# Mutating a nanobody against a Clostridiaceae Se/S carrier-like domain

The surface this nanobody covers combines a helix, hydrophobic side chains on neighbouring strands, and several charged residues. It belongs to a putative Se/S carrier protein-like domain-containing protein from Clostridiaceae, and the sequence may be one domain of that protein. Every structure and outcome here is computed, and none is a bench measurement.

Target sequence: MEKKYIVTFKNTHDAIKAEERCKENSIKITVIPTPTYITLSCGISIRLENGAFEQFKGICENIDYKSIYQQESNEYHEIKL

Starting nanobody: DVQLVESGGGSVQAGGSLRLSCAASGKTFNILTMGWFRQAPGKEREGVAAGYTLYGSEYYADSVKGRFTVSLDNAENTVYLQMNSLKPEDTALYYCAAAEEYERGTIEPSQFAYWGQGTQVTVSS

Structure prediction before any mutation:
Amino acid sequence: MEKKYIVTFKNTHDAIKAEERCKENSIKITVIPTPTYITLSCGISIRLENGAFEQFKGICENIDYKSIYQQESNEYHEIKL
Amino acid sequence: DVQLVESGGGSVQAGGSLRLSCAASGKTFNILTMGWFRQAPGKEREGVAAGYTLYGSEYYADSVKGRFTVSLDNAENTVYLQMNSLKPEDTALYYCAAAEEYERGTIEPSQFAYWGQGTQVTVSS
């Protein structure tokens, strides 16, 4: 099954900048509200599938993100790069 | 749990203008995109224009670029479509749509969760 990755941010400004960086690098992402399983606070995150996540890892040092979660079925697991 | 209500449709002669509006109500806090689709008889529903609530960028179909302008009023959860230089081929049922997620640069019906009932635009020669 395909795995999905959720990248979270401290604020909307950082999320918007990250989305721009991904678009500049032809990385396919979806902008989503941060899943409530991760936080009950309002927030913006990006979701990536396997191939896009591999591309994201190549540029993530230039992106101000908070955390990355791997989504498996109905569970979210924080991962470190 | 989001309702969309369109208004502003009608009949106009070619070269004329119309302005559509669509107000969202209900649980709107997660809406990230609002936009417009249209469907002419015997054709598939197609994307026309969309705006993103997080920033001021917009998307336009090539067939309407330069003639139509989409705008969002985030305070009122309302999207507008200003249609200028109307042509007979713009005749269609226009739908307002909203989504809780987006992939910028694409506008497909499957990406939108909420839909209005549509407002008719008729452009005569």
């Amino acid at each position: 099954m395909e795995k999905k990755y959720i990248v979270t941010f401290k604020n909307t400004h950082d999320a918007i900048k990250a989305e721009e960086r991904c678009k500049e690098n032809s990385i396919k992402i979806t902008v989503i509200p941060t899943p409530t399983y991760i936080t009950l606070s309002c927030g913006i995150s990006i979701r990536l599938e396997n191939g896009a996540f591999e591309q994201f890892k190549g540029i993530c040092e230039n992106i101000d993100y908070k955390s990355i979660y791997q989504q498996e079925s109905n569970e979210y697991h924080e991962i470190k790069l | 749990d989001v309702q969309l209500v369109e208004s502003g449709g009608g009949s106009v002669q070619a070269g004329g203008s119309l302005r559509l509006s669509c107000a969202a109500s209900g649980k709107t806090f997660n809406i990230l995109t609002m936009g417009w689709f249209r469907q002419a008889p015997g054709k598939e529903r197609e994307g026309v224009a969309a705006g993103y609530t997080l920033y001021g960028s917009e998307y336009y179909a090539d067939s309407v670029k330069g003639r139509f302008t989409v705008s969002l009023d985030n305070a009122e959860n309302t999207v507008y479509l200003q249609m200028n230089s109307l042509k007979p081929e713009d005749t269609a049922l226009y739908y307002c749509a909203a989504a809780e997620e987006y992939e910028r640069g694409t506008i497909e019906p499957s990406q939108f969760a909420y839909w209005g009932q549509g407002t008719q635009v008729t452009v005569s020669s």

Numbering is sequential along each chain, with no antibody scheme applied. At the start, the binder's CDR1 lies on target Val31, Ile32, Pro33 and Ile44, and CDR2 meets Ile16 and Ile44. CDR3 runs along target Thr30 to Ile32 and reaches Glu19, Lys28 and Arg47. Each design is made from the best so far, the incumbent, and compared with it.

## E100T/Y102H

In CDR3, Glu100 only grazes target Val31, Ile32 and Pro33, while Tyr102 rests on Val31 and shares a backbone-to-backbone hydrogen bond with it. As a result of E100T/Y102H, much predicted affinity is lost, and the starting design stays. No reliable binding mode emerges. Disturbed pairing with the target strand is plausible, but either mutation could be responsible.

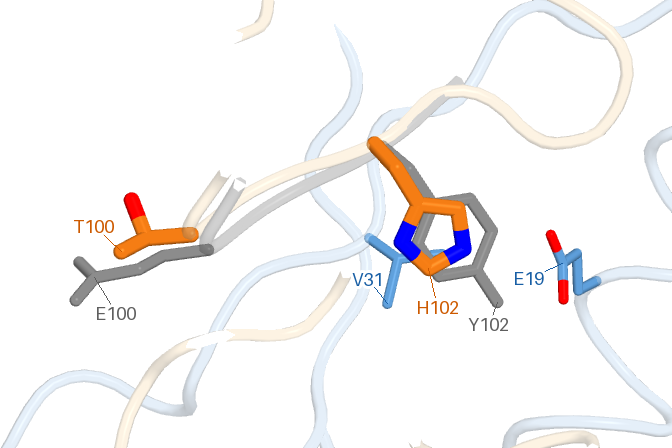
E100T/Y102H near target Glu19 and Val31, with old side chains gray, new ones orange and target residues blue. Each close-up shows one of several predicted models, with close polar atoms joined by dashes; a bond that most other predictions lack is treated as absent in the text.

## R104H

Arg104 in CDR3 forms a salt bridge with target Glu19. In this binder, R104H reduces predicted binding and is dropped. His104 hydrogen-bonds to target Glu19 and Lys23 and leans on Lys23, while binder Glu103 leaves Lys28. A mostly neutral histidine probably cannot replace the charge pairing.

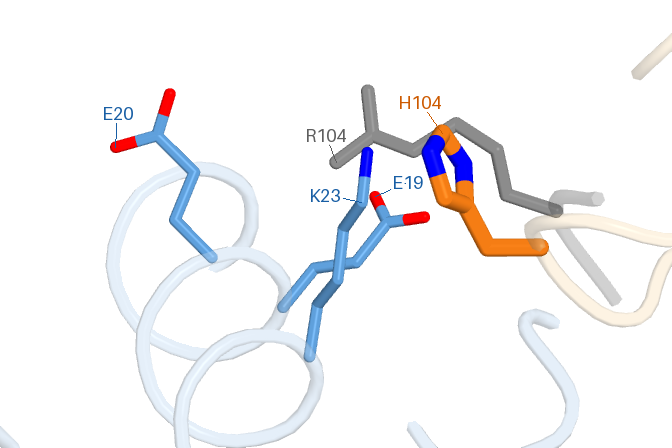
R104H with target Glu19, Glu20 and Lys23.

## R104L

Leucine now replaces the same arginine, the partner of target Glu19. The affinity prediction for R104L is down, so the incumbent holds. Leu104 lies against target Glu19 and Lys23, and binder Tyr55 and Tyr102 also meet Glu19, but Glu103 again leaves Lys28. Both substitutions leave Glu19 without a salt bridge, a likely shared cost.

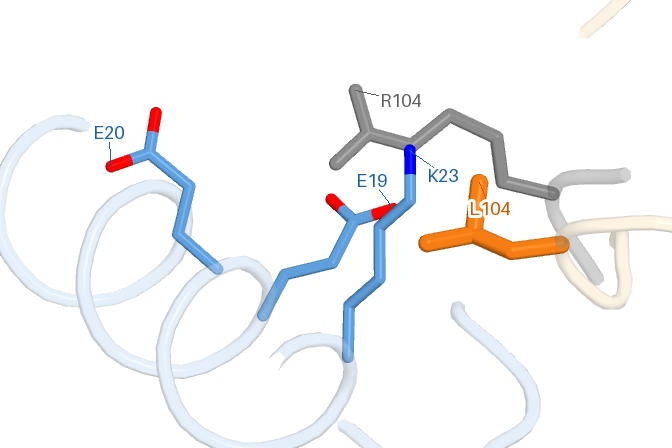
R104L with target Glu19, Glu20 and Lys23.

## Y55R/I107L

Tyr55 in CDR2 sits against target Ile16, and Ile107 in CDR3 has no lasting target contact. With Y55R/I107L, predicted affinity is gained, and this becomes the incumbent. Arg55 forms salt bridges with target Glu19 and Glu20, binder Arg104 settles against Glu19, and Leu107 stays clear of the target. A positive charge suits these adjacent helix acids and is the likelier cause, though the mutations are not tested separately.

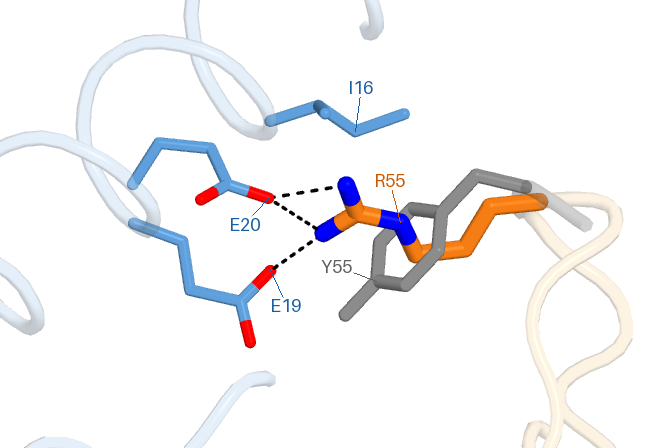
Y55R with target Ile16, Glu19 and Glu20.

## Y102A

Binder Tyr102 meets target Val31 through both packing and a backbone hydrogen bond. In this binder, Y102A sharply reduces modelled binding and is discarded. The nanobody no longer has a well-defined placement. Alanine can make the same backbone bond, so the tyrosine side chain presumably matters, by covering Val31 or steadying the loop.

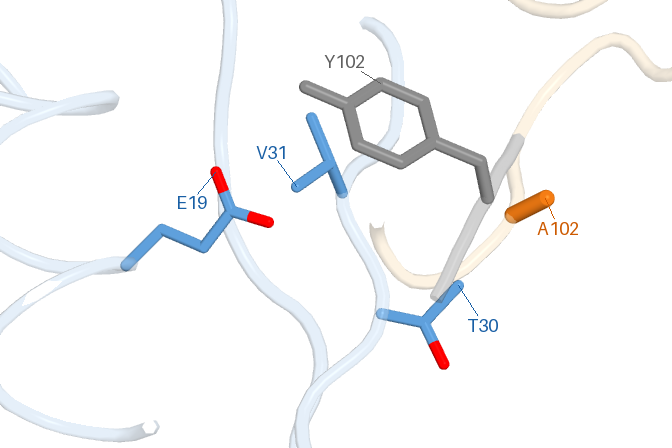
Y102A laid onto the earlier design's pose, with target Glu19, Thr30 and Val31.

## R104Y

In the incumbent, Arg104 bridges to target Glu19 and Glu20, lies along Glu19 and Lys23, and makes a backbone hydrogen bond to Lys23. The affinity prediction for R104Y is up, and the mutation is carried forward.

Tyr104 keeps only the packing on Lys23. Binder Leu54 gains target Ile16, and Arg55 now sits near the like charge of Lys23. With Arg55 serving the acids, a second arginine may be dispensable, and a ring can lie along lysine's hydrocarbon stem. Histidine and leucine were tried without Arg55, so they are not directly comparable.

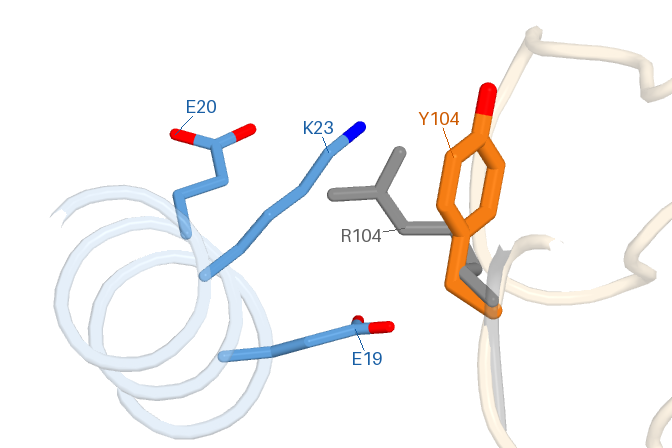
R104Y with target Glu19, Glu20 and Lys23.

## L54V/Q111R

Leu54 in CDR2 touches target Thr12, Ile16 and Ile44, while Gln111 in CDR3 has no consistent contact. As a result of L54V/Q111R, predicted affinity is gained, and both mutations are kept. Val54 holds the two isoleucines but releases Thr12, Arg111 brushes target Thr30, and binder Arg55 gains Ile16. The smaller valine may let CDR2 settle more snugly, but neither mutation can be credited alone.

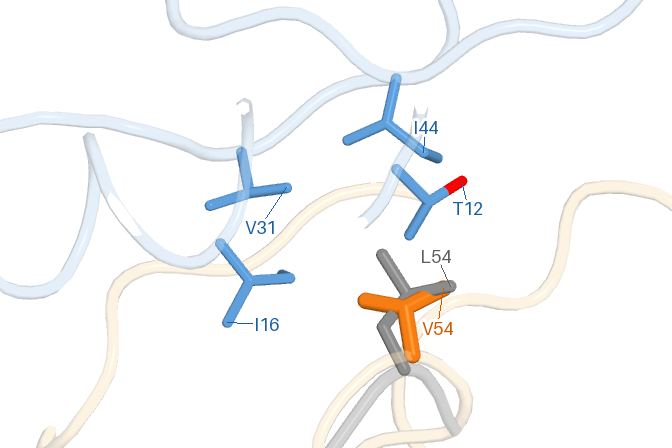
L54V with target Thr12, Ile16, Val31 and Ile44.

## N30D

Asn30 in CDR1 rests on target Pro33. In this binder, N30D boosts predicted binding and gives a new incumbent. Asp30 keeps that contact, so the local picture does not explain the gain.

Elsewhere, binder Tyr52 meets target Val31, Glu103 forms a salt bridge with Lys28, and Arg55 shifts its packing from Ile16 to Glu20. Binder Phe29 leaves target Cys42, and Leu32 leaves Pro33. A small reseating of the loops may be responsible.

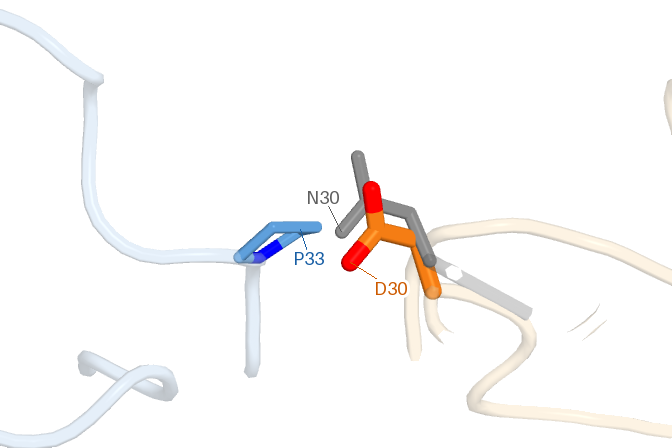
N30D with target Pro33.

## Y52T/Y104G

Tyr52 in CDR2 covers target Val31, and Tyr104 in CDR3 lies on Lys23. The affinity prediction for Y52T/Y104G is steeply down, and the incumbent stands. Neither new residue keeps a stable contact, the binder shifts, and its Arg55 loses the salt bridge to target Glu20. Removing both rings probably takes away support on two sides of the site, in unknown shares.

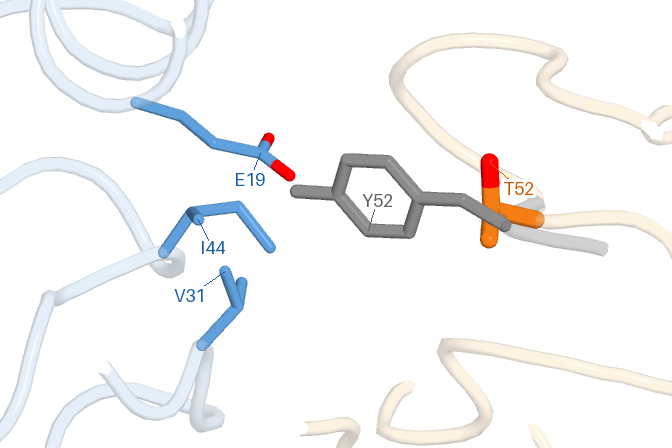
Y52T with target Glu19, Val31 and Ile44.

## Y52R/R55E

Binder Tyr52 touches target Val31, while Arg55 pairs with Glu19 and Glu20. As a result of Y52R/R55E, a large amount of predicted affinity is lost, and the pair is dropped. Arg52 bridges to Glu19, but Glu55 only skims Ile16, and binder Val54 loses Ile16. An acid beside two target acids is probably repelled, and the relocated arginine does not make up for the changes.

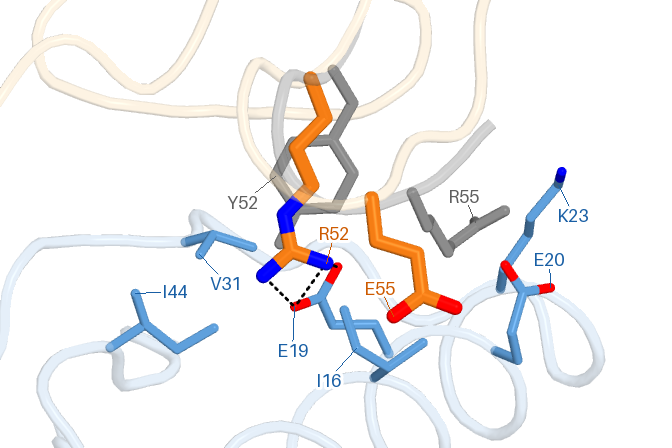
Y52R/R55E with target Ile16, Glu19, Glu20, Lys23, Val31 and Ile44.

## R55K/R111Y

Binder Arg55 engages both helix glutamates, and Arg111 just reaches target Thr30. In this binder, R55K/R111Y greatly reduces computed binding, so the incumbent remains.

Lys55 lies on target Ile16 and Glu19 but bridges only to Glu19, and Tyr111 finds no lasting partner. Binder Tyr102 gains Glu19, while Tyr52 loses Val31 and Glu103 loses its polar links to Lys28 and Thr30. Arginine's broad guanidinium may span two acids better than lysine's amine, although R111Y could also contribute.

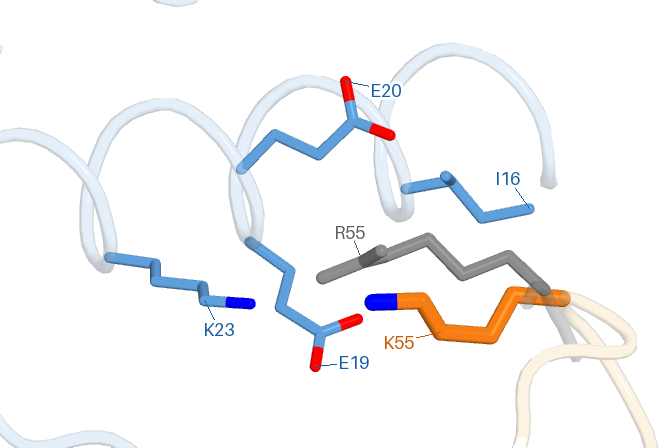
R55K with target Ile16, Glu19, Glu20 and Lys23.

## Y52S/Y102A

Binder Tyr52 and Tyr102 both pack against target Val31, with Tyr102 adding its backbone bond. The affinity prediction for Y52S/Y102A is far down, and the design is set aside. It has no dependable pose, plausibly because Val31 loses both rings. Y102A alone did similar damage earlier, so this says little about Ser52.

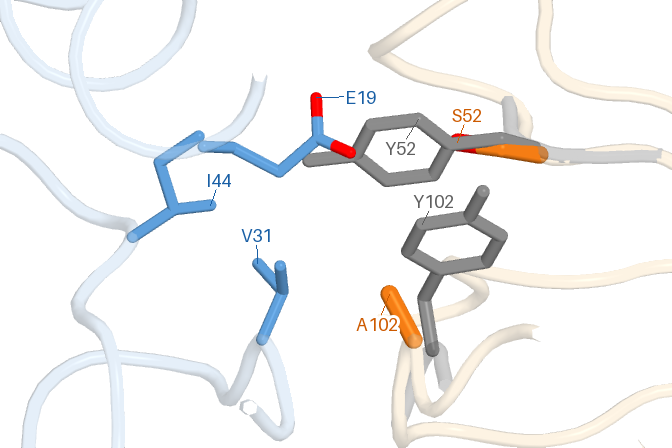
Y52S/Y102A laid onto the earlier design's pose, with target Glu19, Val31 and Ile44.

## E103L/R111Q

Glu103 in CDR3 lies against target Lys28, forms a salt bridge with it and hydrogen-bonds to Thr30, which binder Arg111 grazes. With E103L/R111Q, predicted affinity falls a long way, and neither mutation is kept. The complex cannot be placed with confidence. Leucine can make neither polar interaction, and earlier designs tolerated Gln111, so suspicion falls mainly on E103L.

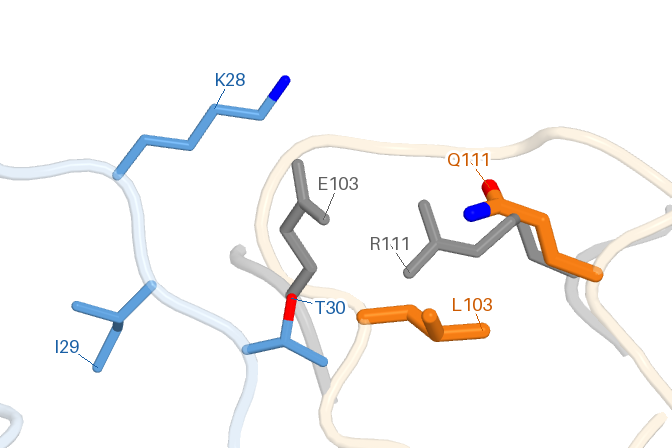
E103L/R111Q laid onto the earlier design's pose, with target Lys28, Ile29 and Thr30.

## R55L/E103S

Binder Arg55 pairs with target Glu19 and Glu20, and Glu103 with Lys28 and Thr30. In this binder, R55L/E103S severely reduces predicted binding, leaving the incumbent in place. No convincing arrangement is found. Neutral residues remove salt bridges at two separate patches, a likely cause that cannot be divided between the mutations.

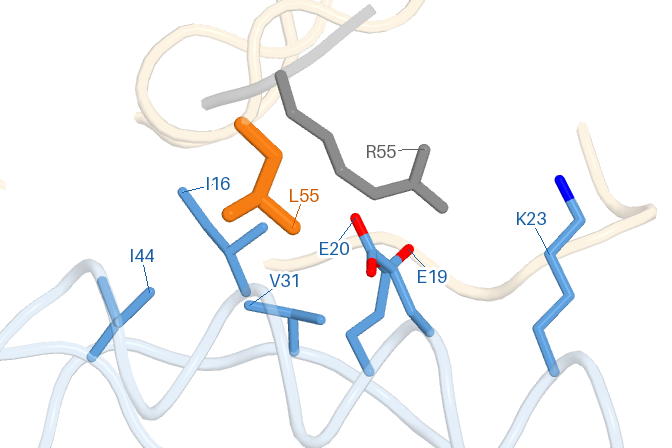
R55L with target Ile16, Glu19, Glu20, Lys23, Val31 and Ile44.

## R55T/Y104W

Binder Arg55 holds the helix acids, and Tyr104 rests on nearby target Lys23. The affinity prediction for R55T/Y104W is sharply down, and the pair is dropped.

Trp104 still lies on Lys23, but Thr55 reaches only Ile16. Binder Leu32 gains target Pro33 and Ile44, and Tyr102 bonds to Glu19, while Tyr52 leaves Val31 and Glu103 leaves Thr30. The missing salt bridges are the likelier problem, so tryptophan's own effect remains open.

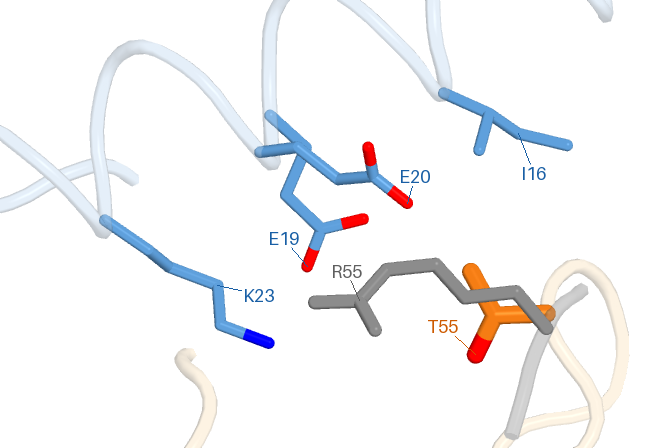
R55T with target Ile16, Glu19, Glu20 and Lys23.

## D30N/Y102A

Binder Asp30 sits on target Pro33, and Tyr102 packs against and bonds to Val31. As a result of D30N/Y102A, much predicted affinity is lost, and the incumbent is retained.

Asn30 keeps Pro33, and Ala102 keeps the backbone bond but not the packing. Binder Tyr52 also leaves Val31, Glu103 loses its bond to Thr30, and Arg111 approaches the like charge of target Lys28. The backbone bond alone appears insufficient, though reversing the favorable N30D probably costs something too.

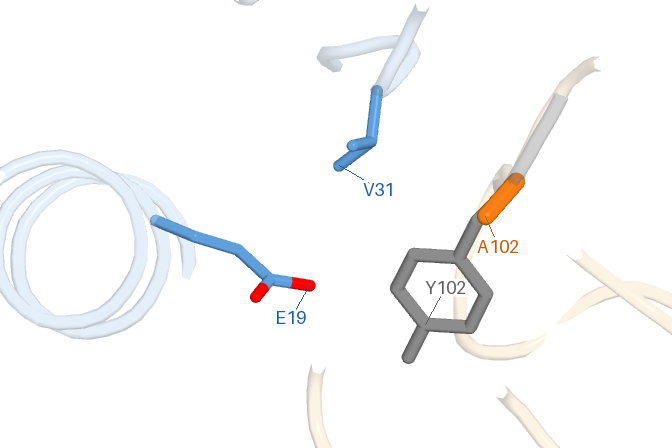
Y102A with target Glu19 and Val31.

## What this target wants from a binder

The best design carries N30D/L54V/Y55R/R104Y/I107L/Q111R. Its modelled interface is confident, and it is predicted to bind far better than the starting nanobody.

Best design: DVQLVESGGGSVQAGGSLRLSCAASGKTFDILTMGWFRQAPGKEREGVAAGYTVRGSEYYADSVKGRFTVSLDNAENTVYLQMNSLKPEDTALYYCAAAEEYEYGTLEPSRFAYWGQGTQVTVSS

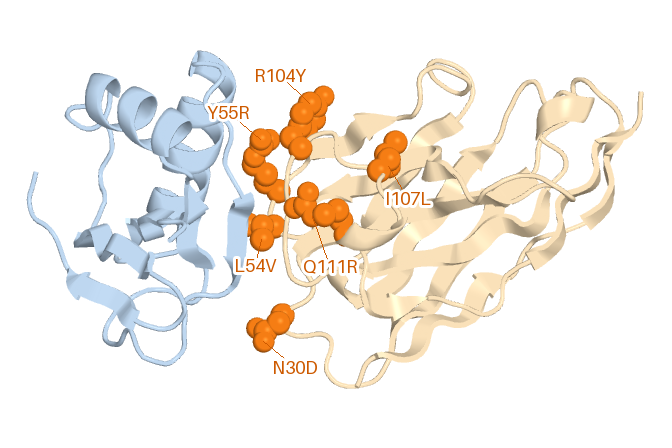
The whole final complex, with the target pale blue, the binder pale orange and side chains that differ from the start as orange spheres.

The predictions favor hydrophobic cover for the target's strands. Binder Tyr102 supplies packing and a backbone bond at Val31, and every design that replaces it fares far worse. Binder Tyr52 also meets Val31, Leu32 covers Val31 and Ile32, and Val54 covers Ile16 and Ile44. Aspartate is preferred to asparagine at binder position 30, beside target Pro33, for reasons that remain unclear.

Around this core, the predictions favor complementary charges: binder Arg55 for target Glu19 and Glu20, Glu103 for Lys28 and Thr30, and the never-mutated Glu101 for Arg47. With Arg55 present, tyrosine at binder position 104 suits target Lys23. Leu107 and Arg111 arrive alongside other mutations and have no demonstrated benefit of their own.

The predictions argue against shrinking the interface tyrosines, neutralizing Glu103, replacing Arg55 even with lysine, or leaving target Glu19 without a positive partner. Apart from Y102A and the substitutions of Arg104, these warnings rest on paired mutations and are less certain for any single position.